The surface our binder covers is one face of a short helix, with loops around it, on eukaryotic translation initiation factor 4E-2 from Trichinella. Two tryptophans, a methionine and a leucine make much of it hydrophobic, and charged side chains sit at its rim.

The target sequence is: MKHKQKSKSYKLKEAWTMWIWKSDVAASYINWEQNLTKLEKVQTAEDFWELYRKLPKASELPVNEQLFLFKRSIVPIWNDPENLDGSRITLKVERQVDNGQQSDSYWHELVAAALDGRFGWCDTYVNGVSVSSYLSWIKLSIWVRACEGVAIHWMIRLAASRLLGCNIDDMMVLKDTSKKFCKW

We start from this 71-residue minibinder: MSMRELLKEGLKLAKSRLEKGKDKEKIKDFIKEIIANEEAREIIKELLEKYFDKETKVYKLSKKLIKEYEQ

Every complex here is a computed model, and every binding outcome is predicted from such models rather than measured.

All the target residues we meet are numbered above 100, so lower numbers belong to the binder. At the start, its M1 makes backbone hydrogen bonds to target R118 and G120. Its first helix lays M3, L6, L7 and L13 along the hydrophobic face, while E9 and R17 form salt bridges with target R162 and D169. Its second helix brings F30, E33 and I34 around target A151. Each trial edits the best design so far, which we call the template.

We begin with L13→M, in the first helix, and predicted binding is essentially unchanged. Leucine rests against target W154 and I168, whereas methionine keeps only W154. Another nonpolar side chain of similar size seems to serve about as well, but the template keeps its leucine.

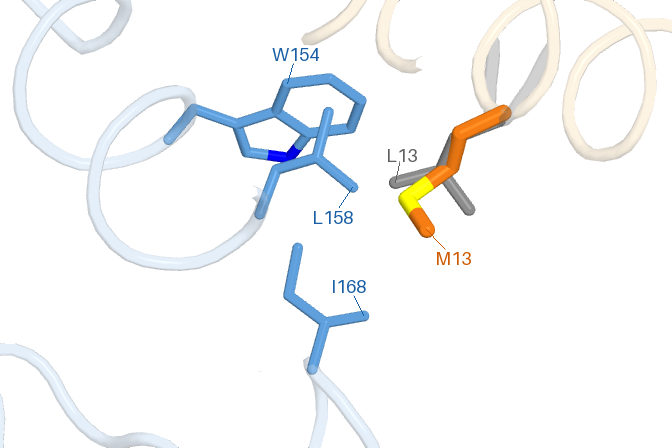
L13→M beside target W154, L158 and I168, with the old side chain in gray, the new one in orange and target residues in blue. Throughout, dashed lines are the polar contacts of just the one model drawn; only those that persist from model to model count as bonds in the text.

Trial 2 is E9→K + R17→Y, and predicted binding is far weaker. In the template, these residues pair with target R162 and D169; the variant cannot be placed reliably. Lysine would bring a positive charge toward an arginine, and tyrosine offers the aspartate no countercharge. Losing the salt bridges is a plausible cause, though this trial cannot divide the blame.

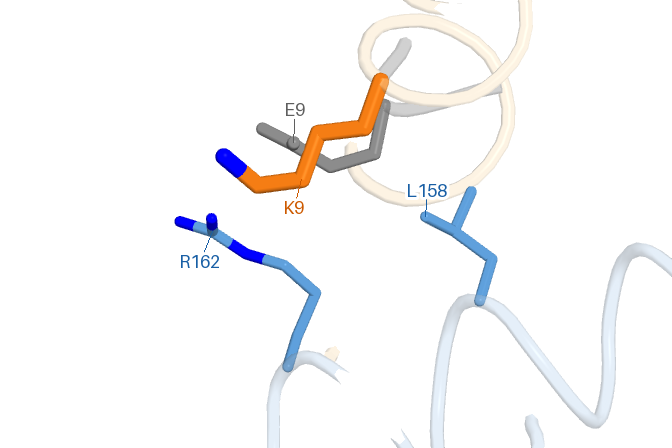
E9→K with target L158 and R162.

Next, A14→F + F30→A gives a better predicted binder. On the first helix, A14 only grazed target W154, and phenylalanine now lies against it. On the second, F30 touched A151, W154 and M155, and alanine retains just A151. In effect, an aromatic ring changes helices, perhaps meeting the tryptophan at a better angle. Neither edit is tested alone, and both enter the template.

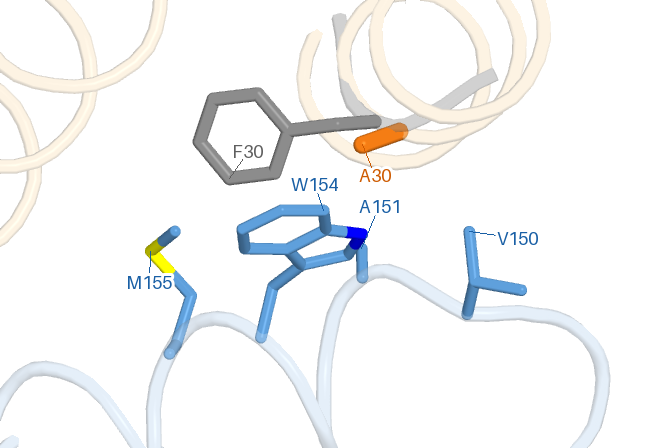
F30→A with target V150, A151, W154 and M155.

With L6→T + D29→W, the design is predicted to bind much more weakly. L6 was nestled among target W121, M155, L158 and A159, while D29 hardly reached V150. No dependable arrangement emerges for the variant. Small, polar threonine may fill the leucine's site poorly, or tryptophan may crowd the edge, or both.

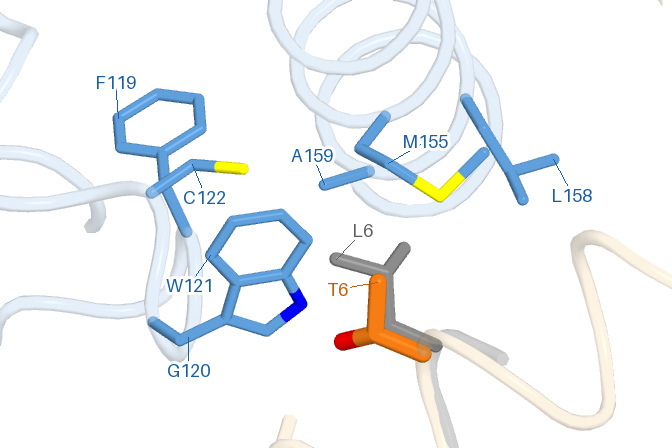
L6→T among target W121, M155, L158 and A159.

Trial 5, M3→L, scores below the template. Both side chains contact target W121 from the beginning of the first helix, so the contacts alone do not explain the drop. Possibly the flexible, unbranched methionine follows the flat ring more closely.

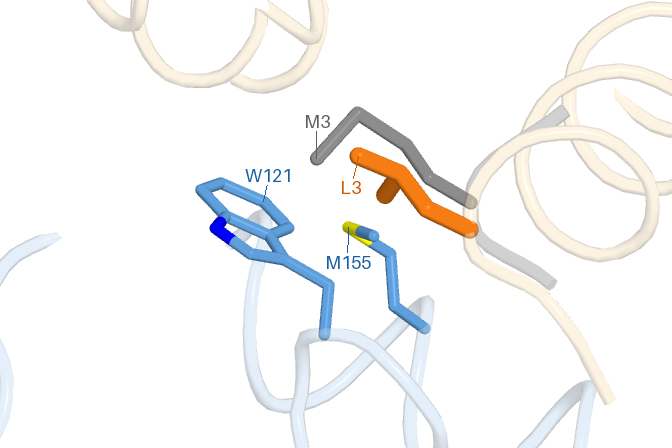
M3→L beside target W121 and M155.

At the binder's amino terminus, M1→Q reduces predicted binding. Methionine leaned on target A159 while its backbone bonded to R118 and G120. Glutamine only skims these residues, and binder E9 also loses its contact with L158. Since glutamine has the same backbone groups, we can infer that the methionine side chain helps hold them in place.

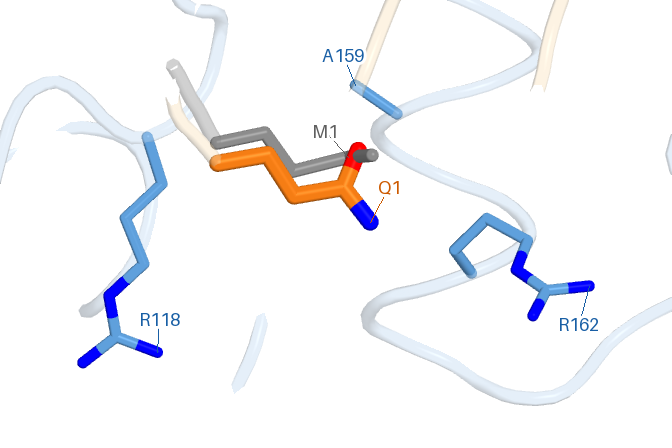
M1→Q near target R118, A159 and R162.

Now take R17→A: predicted binding is far weaker. In this template, the arginine lies against target W154 as well as pairing with D169. Alanine has neither the reach nor the charge for that, and the binder's placement becomes uncertain. So changing R17 can be costly even with E9 intact.

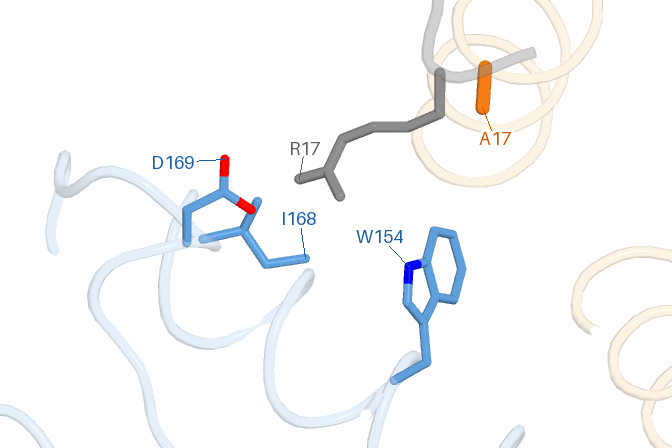
R17→A with target W154, I168 and D169.

Trial 8 makes M3→V, a much poorer predicted binder. Where methionine met target W121, we now have no trustworthy geometry to inspect. Valine is shorter than leucine, branches next to the backbone and is less comfortable in a helix, which may explain why it costs more.

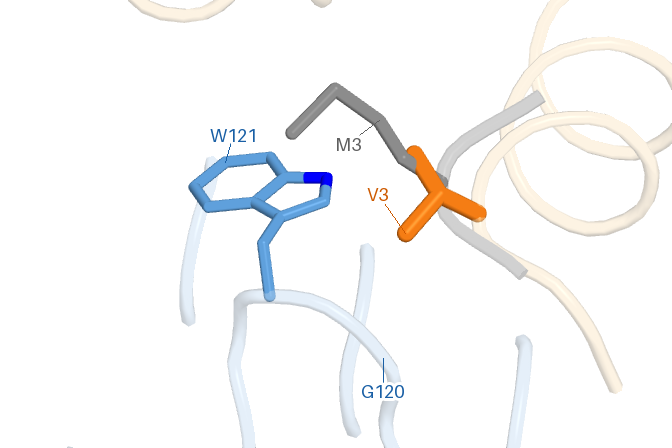
M3→V beside target G120 and W121.

On the second helix, I34→R scores far below the template. Isoleucine by now only brushes target A151, and the variant has no well-defined position on the target. So light a contact hardly explains the loss. A long, charged side chain may be difficult to accommodate beside the hydrophobic face.

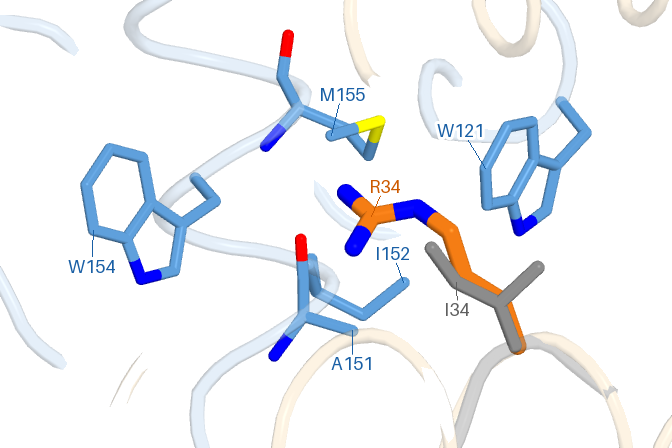
I34→R, laid onto the earlier design's pose, with target W121, A151, I152 and M155.

Then comes L6→I, and predicted binding is weaker. Leucine reaches target W121, M155, L158 and A159, but isoleucine holds on to M155 alone. These side chains are isomers, so the result suggests that this site reads shape as well as hydrophobicity.

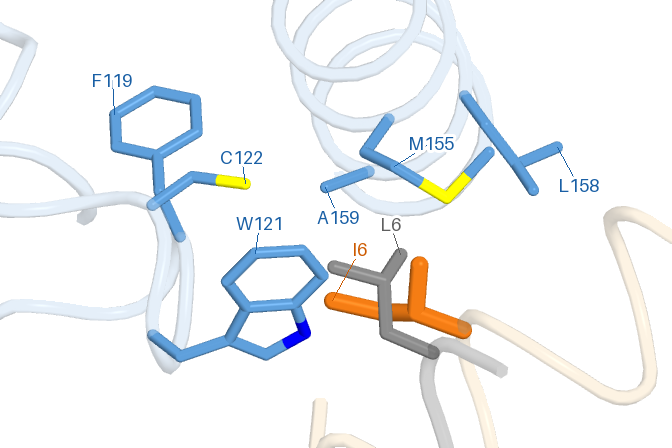
L6→I among target W121, M155, L158 and A159.

In trial 11, R17→Q greatly reduces predicted binding. Glutamine preserves the contact with target W154 but loses the salt bridge to D169. Taken with the alanine result, this points to the positive charge as a major part of what arginine supplies.

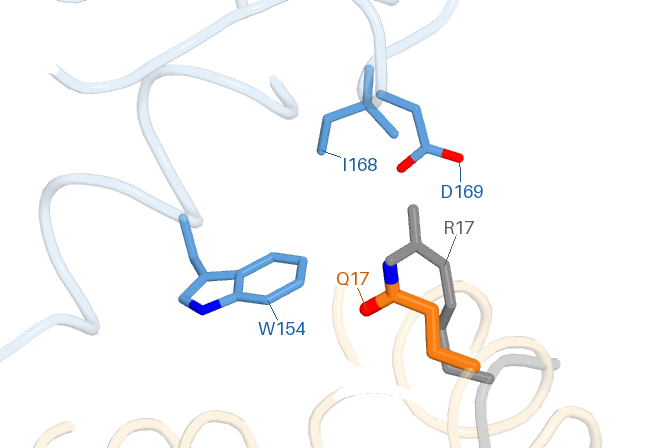
R17→Q with target W154, I168 and D169.

With D29→E, on the second helix, the design is predicted to bind more tightly. Aspartate scarcely met target V150, whereas glutamate settles against it. The charge is the same, so the gain probably comes from the extra methylene reaching the valine. E29 joins the template.

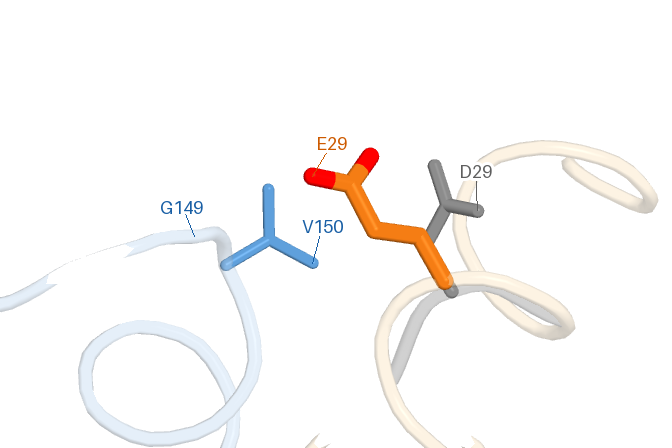
D29→E beside target G149 and V150.

Trial 13 is L13→Q, and predicted binding is sharply reduced. Leucine pressed against target W154; glutamine makes only glancing contact with W154, L158 and I168. Binder E9 gains packing against R162, but M1 loses its backbone bonds to R118 and G120. Because methionine was tolerated here, the likely trouble is a polar amide on a hydrophobic surface.

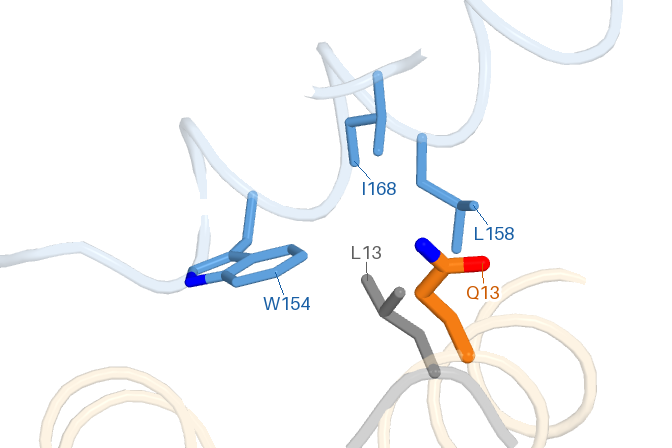
L13→Q with target W154, L158 and I168.

The pair L6→Y + A30→P yields a far poorer predicted binder. L6 occupied its hydrophobic site and A30 touched target A151, but the new complex is too uncertain to assign contacts. Tyrosine may be too bulky, and proline, lacking a backbone NH, may distort the second helix. We cannot separate the two effects.

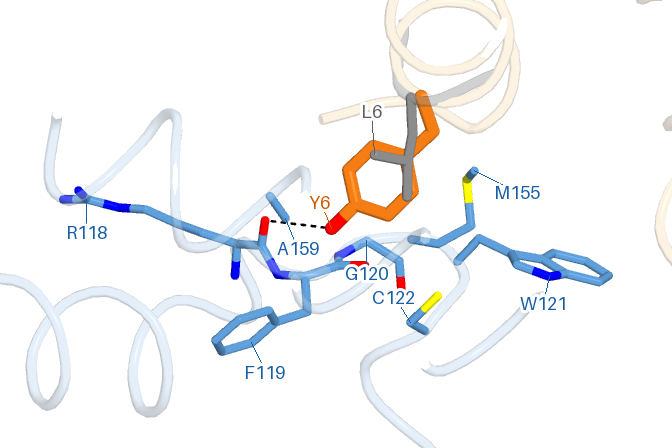
L6→Y among target F119, W121, M155 and A159.

In trial 15, K26→E makes predicted binding much stronger. Lysine, on the second helix, merely brushed target V150 and W154. Glutamate forms a hydrogen bond to W154, and binder F14 picks up a contact with M155. A carboxylate can accept a hydrogen bond from the tryptophan's ring NH, as lysine's charged amine cannot, and that plausibly underlies the gain. We carry E26 forward.

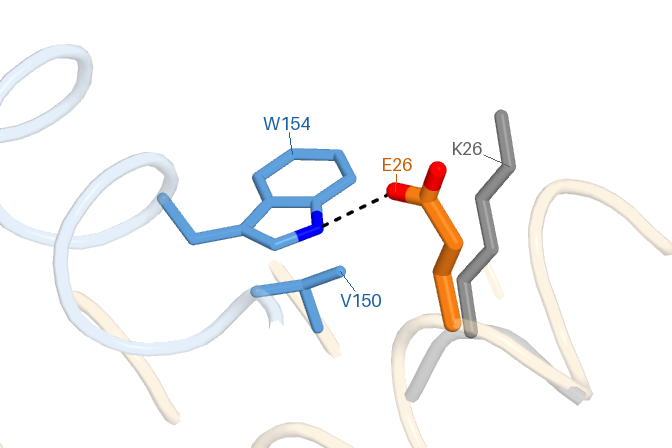
K26→E beside target V150 and W154.

Next, I34→T is predicted to bind more weakly. Either residue only just reaches target A151, and the differences appear elsewhere. Binder E26 gains packing against V150 and W154, but F14 leaves M155, D23 leaves W154, and M1 loses its bond to G120. Together with the arginine result, this suggests that a nonpolar residue here helps seat the binder indirectly.

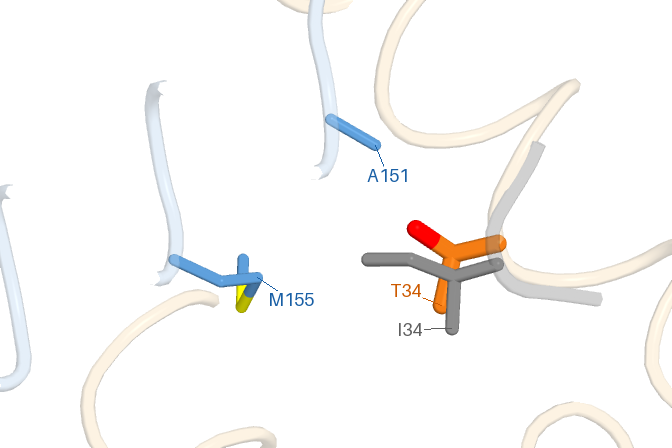
I34→T with target A151 and M155.

Back on the first helix, L6→A scores far below the template. Leucine's close fit gives way to faint contact with target W121, M155 and L158. Binder M1 also loses its backbone bonds and its hold on A159, although E9 and E26 gain packing against R162 and W154, respectively. Alanine presumably leaves the site underfilled and loosens the neighboring terminus.

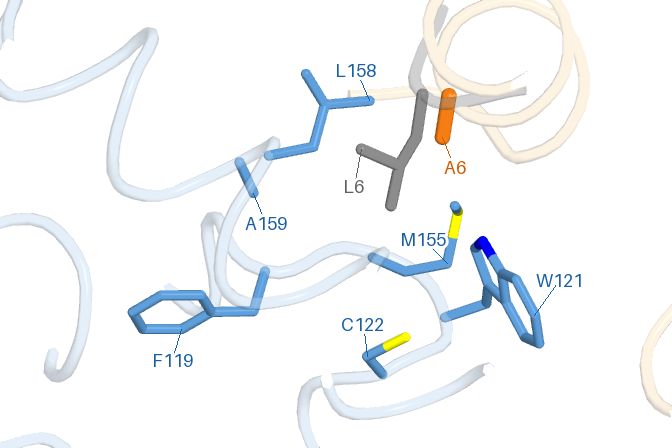
L6→A among target W121, M155, L158 and A159.

Trial 18 is E26→F, and predicted binding is much weaker. The hydrogen bond to target W154 disappears, and the ring contacts K183 and W184 instead. Binder I27 now meets W154, while R17 leaves it and comes close to the like charge of target R157. M1 also loses its bond to G120. The new nonpolar contacts apparently cannot compensate for this rearrangement.

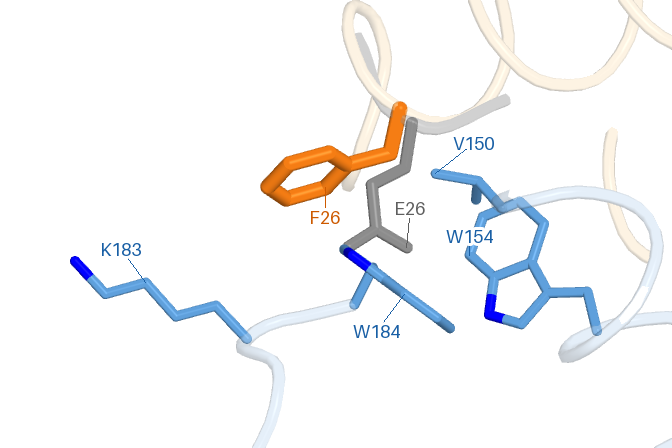
E26→F with target V150, W154, K183 and W184.

The best design overall therefore carries A14→F + K26→E + D29→E + F30→A. It is predicted to bind far more tightly than the starting design, and its interface is modeled with confidence.

Its sequence is: MSMRELLKEGLKLFKSRLEKGKDKEEIKEAIKEIIANEEAREIIKELLEKYFDKETKVYKLSKKLIKEYEQ

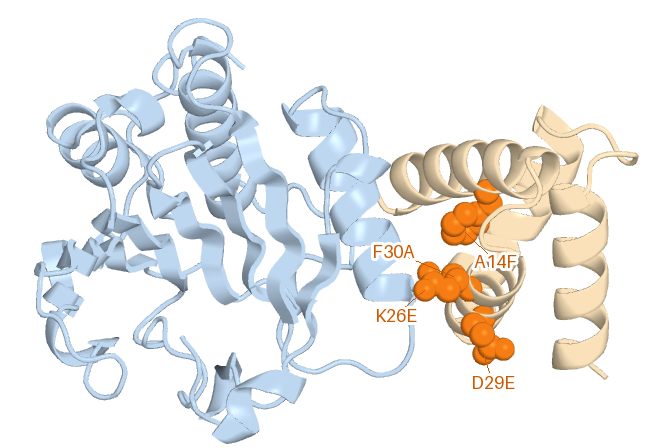
The whole final complex, with the target in pale blue, the binder in pale orange and the side chains that differ from the start as orange spheres.

So what does this target want from a binder? Along the hydrophobic face, the predictions favor nonpolar side chains of particular shapes: methionine at position 1, with its backbone bonded to target R118 and G120; methionine at 3 against W121; and leucine at 6 among W121, M155, L158 and A159. Around target W154, they favor leucine or methionine at 13, a hydrogen-bonding glutamate at 26, and phenylalanine at 14 combined with alanine at 30. At the rim, they favor arginine at 17 opposite D169 and glutamate at 29 against V150. The best design also retains E9, paired with target R162, and E33, bonded to the backbone of V150 and A151, though no trial isolates either.

The predictions argue against shrinking or reshaping L6, branching the side chain at 3, putting polar residues at 1, 13 or 34, removing the charge at 17, and trading the hydrogen bond at 26 for an aromatic ring.